Nanobody variants against FAD assembly factor SdhE from Ruminobacter

Target sequence: MKTESQWDSLKWKSRRGMKELDLMLEPYVNDYLPQASDQEFDEYNTFLDCTDLELVRYLLRRQTPVDPLVVKVVNSIIAYHEKILKENIG

Starting nanobody, numbered sequentially along the chain: QVQLVETGGGLVQAGGSLRLSCAASGRTISEYAMAWFRQAPGTEREFVALIFRSGGTIYADSVKGRFVISRDNDKNMAYLQMNSLKSEDTAIYYCGALDLLDLLVRGSLNSADYWGQGTQVTVSS

All structures and binding effects described here are computational predictions, and none has been measured.

Variant 1. Following G56L/L103W/L109I, predicted affinity for the target decreases sharply relative to the template, meaning the best design so far, here the starting nanobody. In the template, G56 in CDR2 grazes target K86, while L103 and L109 in CDR3 rest on target L85 and I89. The variant has no reliably placed complex, so its contacts cannot be read. Added bulk at 56 or 103 may crowd this end of the site, but no single mutation can be blamed.

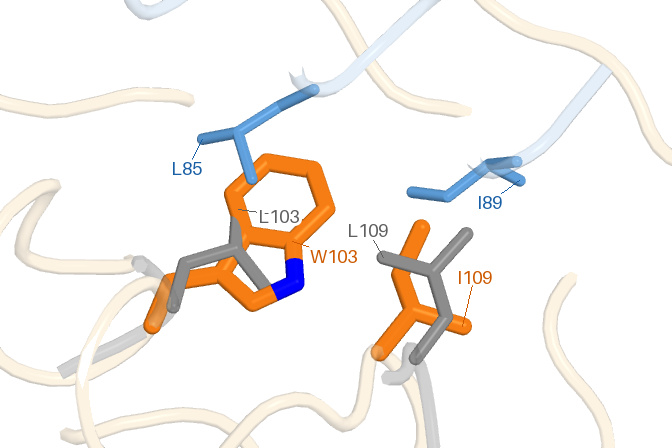
Binder mutations L103W/L109I beside target L85 and I89, with old side chains in gray, new ones in orange and target residues in blue. Each close-up shows one of several predicted models, with close polar atoms joined by dashes; the text goes by what most predictions agree on, which may be fewer bonds.

Variant 2. The mutation is L100I, and the predicted outcome is a loss of affinity. L100 in CDR3 lies against I78 and H81 on a target helix. Isoleucine keeps both and adds target E82 and L85, while the binder residues near target R62 change, with R27 and Y32 approaching and R53 withdrawing. The added contacts do not explain the loss; branching close to the backbone may suit this loop less well. L100 stays.

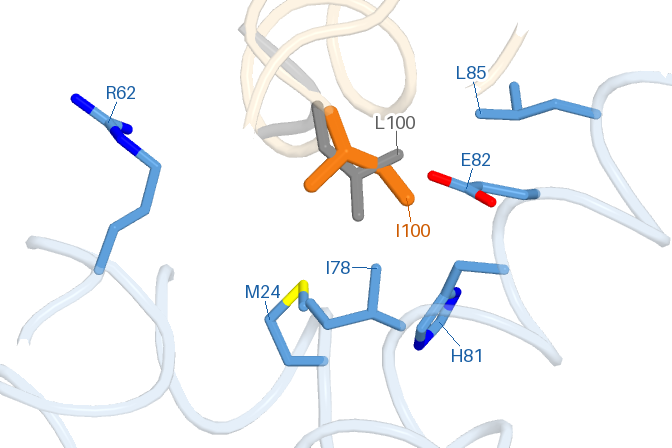
L100I with target M24, R62, I78, H81, E82 and L85.

Variant 3. L101W, set against the template, is predicted to underperform it. In CDR3, both leucine and tryptophan pack against the target's helical residues E20 and L23, and the same rearrangement around target R62 appears as in variant 2. The large double ring finds no new partner, so it may be more bulk than this spot can use.

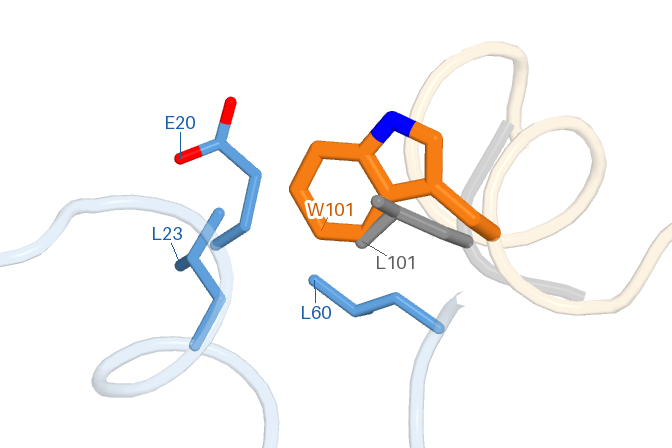
L101W with target E20, L23 and L60.

Variant 4. For the binder carrying L101S, the modelled association with the target is disfavored relative to the template. Serine gives up the leucine's packing on target E20 and L23 and only brushes target L60. A small polar side chain probably leaves too much of this largely nonpolar patch uncovered.

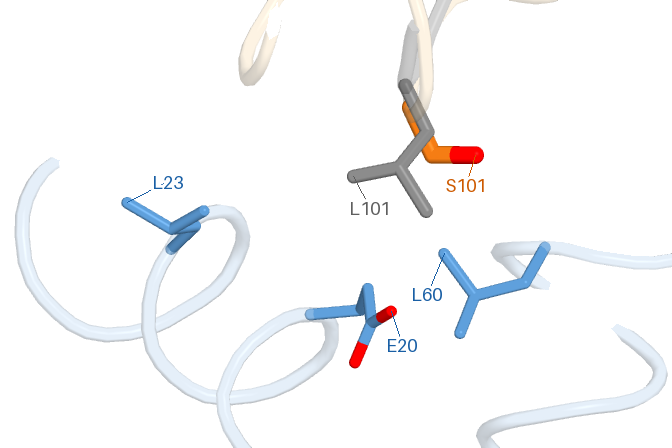
L101S with target E20, L23 and L60.

Variant 5. Following L101Y, predicted affinity increases over the template. Tyrosine retains the leucine's contacts with target E20 and L23 and also reaches target L60. A single flat ring seems to offer a useful size and shape, covering more than leucine or serine without the width of tryptophan. Y101 enters the template.

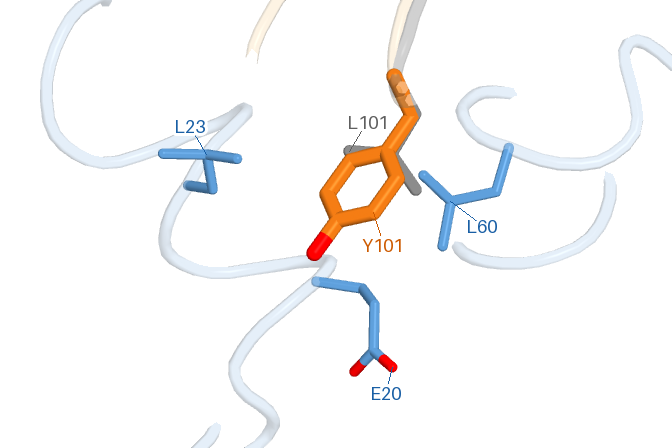
L101Y with target E20, L23 and L60.

Variant 6. The mutation is R53F, and the predicted outcome is a gain of affinity. In the current template, R53 in CDR2 hydrogen-bonds to target N75, leans on target I78 and makes a backbone hydrogen bond to target E82. Phenylalanine gives up the N75 bond, keeps the other two contacts and adds packing on target R61 and E82. Binder S30 gains a backbone hydrogen bond to target R61, I58 shifts from target G90 to I89, and D99 meets target L60, while F52 and T57 lose hold of target K86. A neutral ring plausibly suits a spot bordered by target arginines better than another positive charge does. F53 is carried forward.

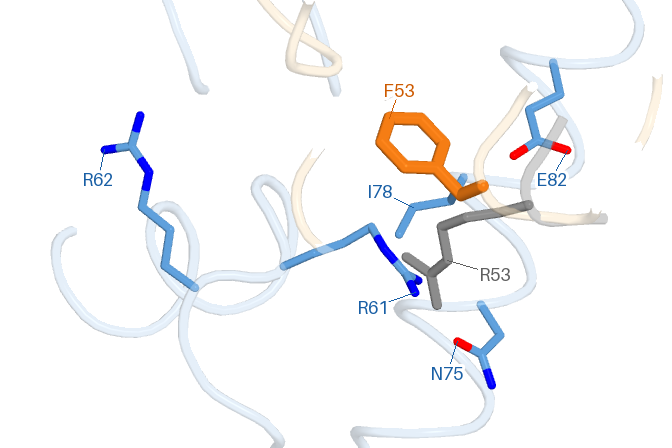
R53F with target R61, R62, N75, I78 and E82.

Variant 7. A33F/L98I/V105R, set against the template, is predicted to outperform it. A33 in CDR1 has no stable partner, whereas F33 packs against target E82. In CDR3, position 98 makes no lasting target contact before or after, and position 105 only skims target L23 in either form. Binder F52 and I58 regain target K86 and G90, respectively, and D99 leaves target L60. The new ring at 33 is the most visible change, but the gain belongs to the set, and all three mutations enter the template.

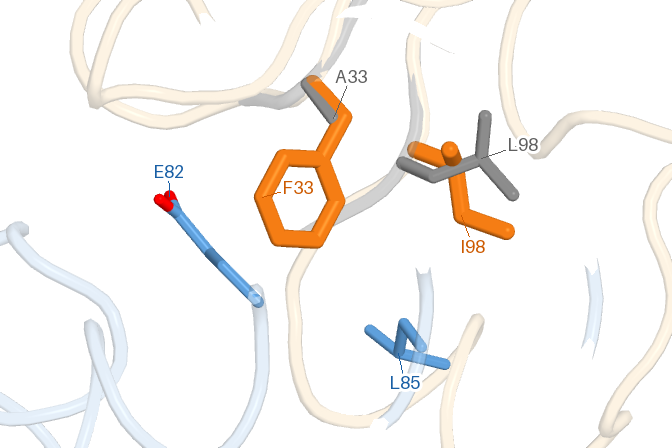
A33F/L98I with target E82 and L85.

Variant 8. For the binder carrying R105Y, the modelled association is on par with the template. Tyrosine, like arginine, makes only glancing contact with target L23. Exchanging a positive charge for an aromatic ring to so little effect suggests that this position lies at the margin of the interface. R105 stays.

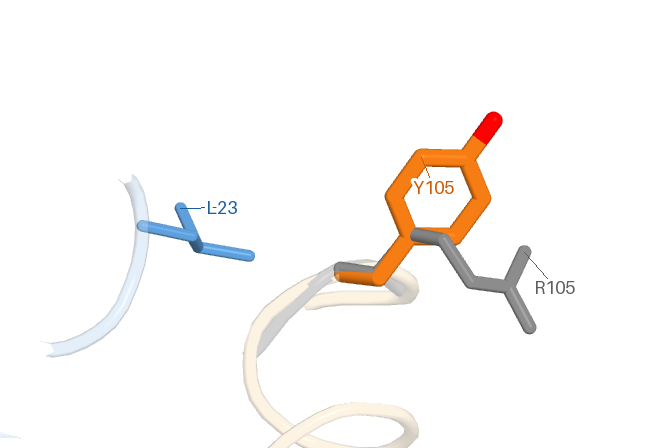
R105Y with target L23.

Variant 9. Following S30W, predicted affinity is roughly maintained. This CDR1 position keeps its backbone hydrogen bond to R61 in a target loop. The tryptophan also lies against that arginine, and binder R27 no longer sits close to the like charge of target R62. Both changes look helpful, yet they bring no clear benefit, and the template keeps S30.

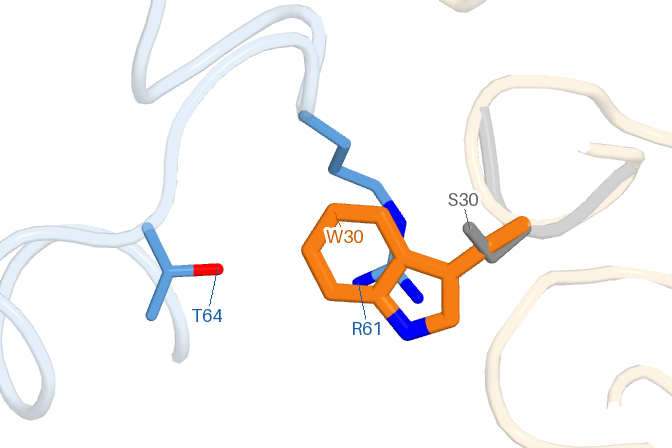
S30W with target R61 and T64.

Variant 10. The mutations are R27E/F52H/Y101F, and the predicted outcome is a large loss of affinity. In the template, R27 in CDR1 is near target R62, F52 in CDR2 covers target E82, L85 and K86, and Y101 sits on target E20 and L23. No dependable binding mode emerges for the variant. Reversing the charge at 27 looks reasonable beside an arginine, but any benefit is hidden. The more polar ring at 52 and the missing hydroxyl at 101 are both possible causes, and they cannot be separated here.

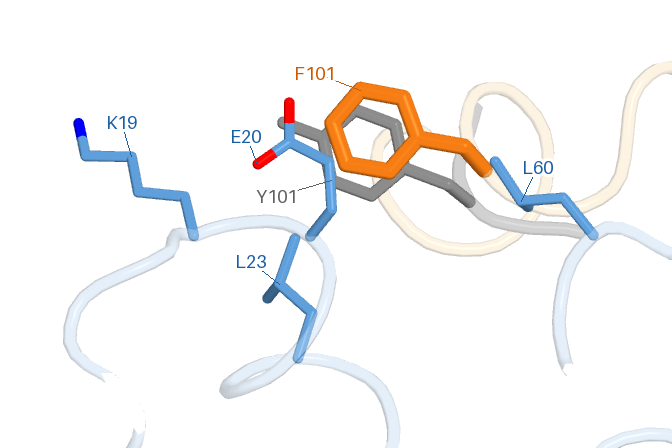
Y101F, one of the three mutations, with target K19, E20, L23 and L60.

Variant 11. D99N, set against the template, is predicted to roughly match it. D99 in CDR3 forms a salt bridge with target R62. Asparagine, similar in size but neutral, loses that bridge and packs against target L60. Either the charge pair contributes little or the new packing makes up for it. D99 is retained.

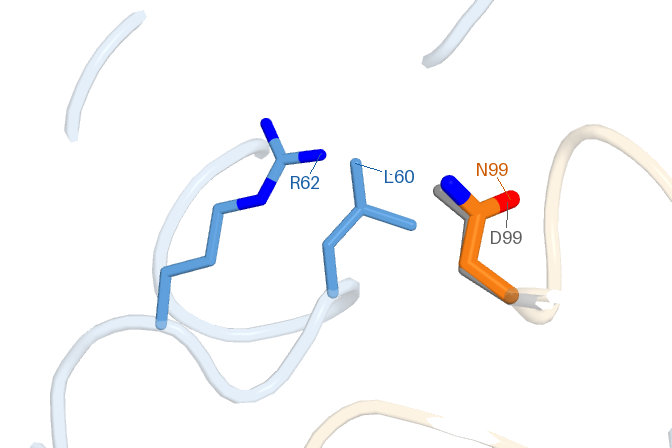
D99N with target L60 and R62.

Variant 12. For the binder carrying S30M/I58V/L100I, the modelled association is disfavored relative to the template. M30 preserves the backbone bond to target R61, and V58 in CDR2 still meets target K86 and G90. L100, which in this template spans target M24 and H81, keeps only M24 as isoleucine, and binder E31 stops packing on target R62. L100I is a likely contributor because it also loses alone in variant 2, though the other two mutations may share the cost.

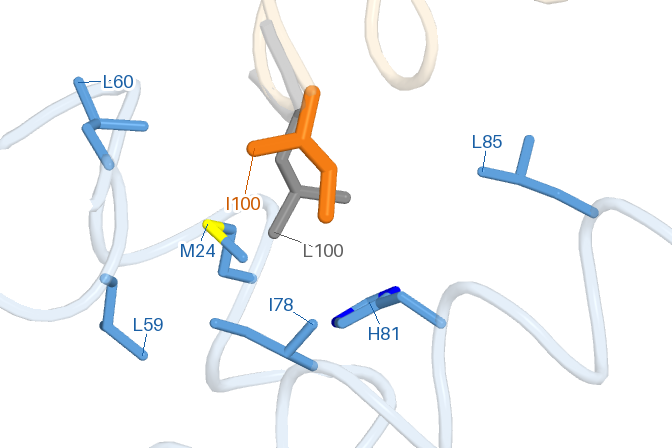
L100I, one of the three mutations, with target M24, L59, L60, I78, H81 and L85.

Variant 13. Following Y101V, predicted affinity decreases from that of the template. Tyrosine here packs on target E20 and L23, whereas valine touches target E20, M24 and L60 and lets go of L23. Binder L104 also loses target L23 and M24. The short, branched side chain appears to settle differently and draw its neighbor off the helix. Since valine reaches L60 too, that contact alone is unlikely to account for tyrosine's advantage.

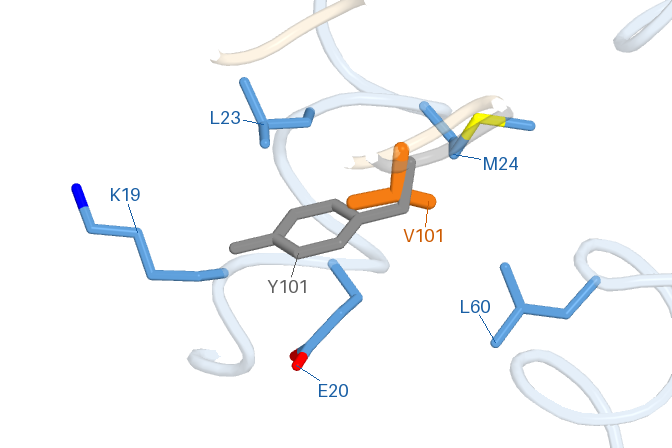
Y101V with target K19, E20, L23, M24 and L60.

Variant 14. The mutations are F52Y/I58A/Y101N, and the predicted outcome is a large loss of affinity. The variant cannot be placed on the target with confidence. It adds a hydroxyl to the ring covering target E82, L85 and K86, shortens the side chain resting on target K86 and G90, and removes the ring from target E20 and L23. Disturbing both ends of the site at once may be too much, though each mutation's share is unknown.

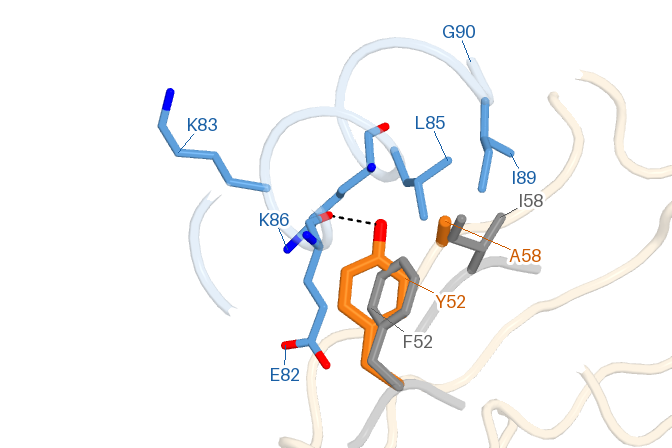
F52Y/I58A, two of the three mutations, with target E82, K83, L85, K86, I89 and G90.

Variant 15. F33L/S54R/Y101H, set against the template, is predicted to underperform it by a wide margin. L33 hardly reaches target E82, on which F33 packs. S54 in CDR2 makes both a backbone and a side-chain hydrogen bond to E82, whereas R54 makes neither and merely brushes target A79 and E82. H101 keeps target E20 but trades L23 for L60, and binder L100 and L104 lose target H81 and M24, respectively. An arginine near a glutamate does not recover the serine's short-range bonds, and the weakened hold on E82 is a plausible part of this combined loss.

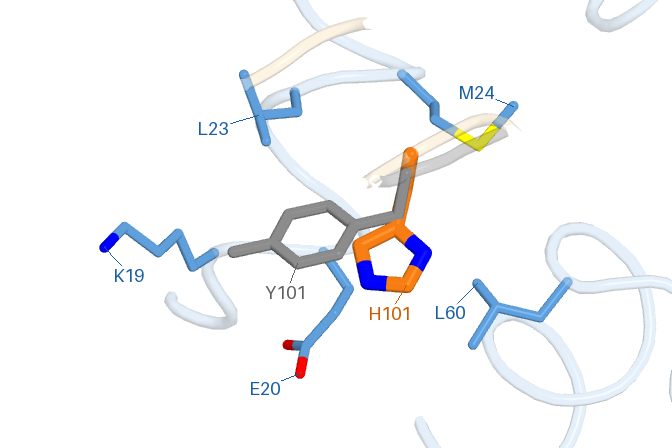
Y101H, one of the three mutations, with target K19, E20, L23, M24 and L60.

Variant 16. For the binder carrying L104V, the modelled association is disfavored relative to the template. L104 in CDR3 bridges two target helices, touching L23 and M24 on one and H81 and L85 on the other. Valine falls short of M24. Binder L100, L103 and R105 pick up target I78, I89 and L23, respectively, but S54 loses its backbone bond to target E82, I58 leaves target K86 and L100 leaves target H81. Leucine's extra reach probably helps keep the loops seated across both helices.

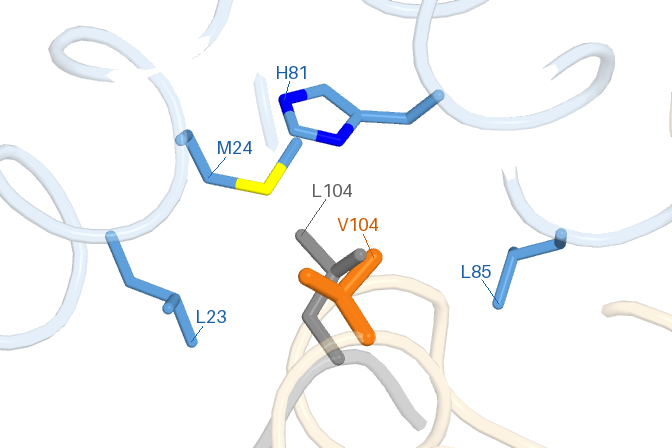
L104V with target L23, M24, H81 and L85.

Variant 17. Following S30D, predicted affinity is roughly maintained. Aspartate keeps the backbone hydrogen bond to target R61 and forms no salt bridge with it. Serine, tryptophan and aspartate all fare alike, as expected if the useful contact comes from the main chain. S30 stays.

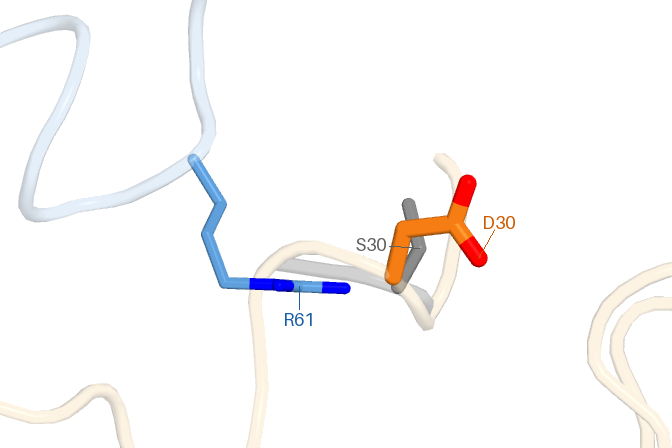
S30D with target R61.

Variant 18. The mutation is D99Y, and the predicted outcome is a loss of affinity. Tyrosine replaces the salt bridge to target R62 with a hydrogen bond and packing on the same residue. Meanwhile binder E31 stops packing on R62, I58 loses target K86 and L100 loses target H81. Because neutral asparagine is tolerated here, the ring's bulk is a likelier cause than the missing charge.

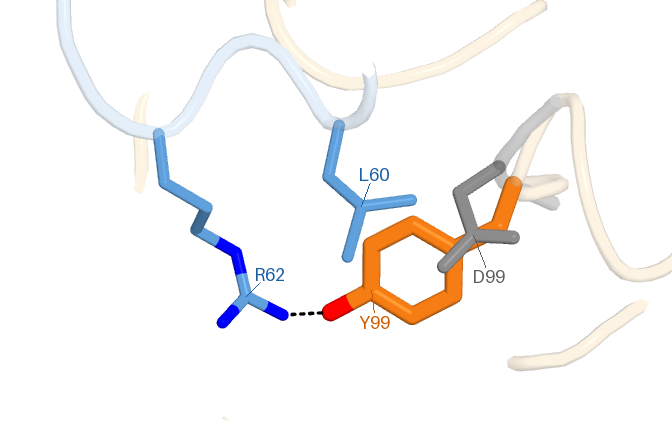
D99Y with target L60 and R62.

Variant 19. S30A/Y101K/R105K, set against the template, is predicted to underperform it. A30 keeps the backbone bond to target R61, and K105 stays at the fringe of target L23. K101 packs on target E20 and L60, but loses L23 and forms no salt bridge with E20. Binder L103 gains target I89, while L100 loses target M24 and H81 and S54 loses its backbone bond to target E82. Positions 30 and 105 tolerate other single mutations, so Y101K is the leading suspect, although it is not tested alone.

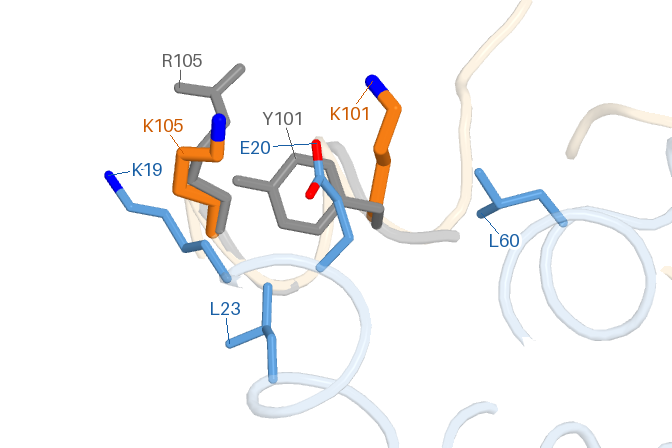
Y101K/R105K, two of the three mutations, with target K19, E20, L23 and L60.

The best design overall is variant 7, which carries A33F/R53F/L98I/L101Y/V105R relative to the starting nanobody. It is predicted to bind far better than the start, and its interface is modelled with confidence.

Final sequence: QVQLVETGGGLVQAGGSLRLSCAASGRTISEYFMAWFRQAPGTEREFVALIFFSGGTIYADSVKGRFVISRDNDKNMAYLQMNSLKSEDTAIYYCGAIDLYDLLRRGSLNSADYWGQGTQVTVSS

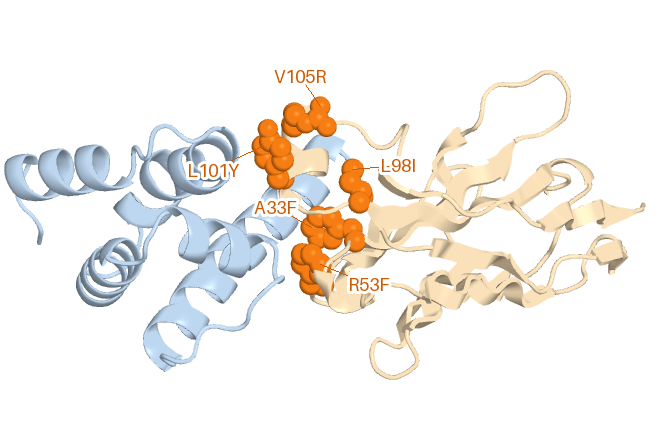
The whole final complex, with the target in pale blue, the binder in pale orange and the side chains that differ from the start as orange spheres.

The predictions favor a binder that covers the target's helical surface at L23, M24, H81 and L85 with well-fitted hydrophobic side chains from CDR3. Leucine is preferred to isoleucine at 100 and to valine at 104. At 101, against target E20 and L23, tyrosine does best, ahead of leucine, tryptophan, serine and valine. Binder L103 and L109 extend this surface to target L85 and I89, though neither is tested alone.

Around target E82, the predictions favor aromatic packing alongside short hydrogen bonds. Phenylalanine at 53, against target R61, I78 and E82, improves on arginine by itself. Binder F33, F52 and S54 also converge on E82, and I58 rests on target K86 and G90. These are sensible to keep, with the caveat that they change only in combinations.

The edge near target R61 and R62 is more permissive. Position 30 bonds through its backbone and accepts very different side chains, and position 99 accepts compact aspartate or asparagine. Position 105, beside target L23, takes arginine or tyrosine about equally. The predictions argue against shortening or reshaping the central CDR3 side chains, placing a bulky ring at 99, or changing several contact residues at once. Fit appears to matter more than simply adding contacts or nearby opposite charges.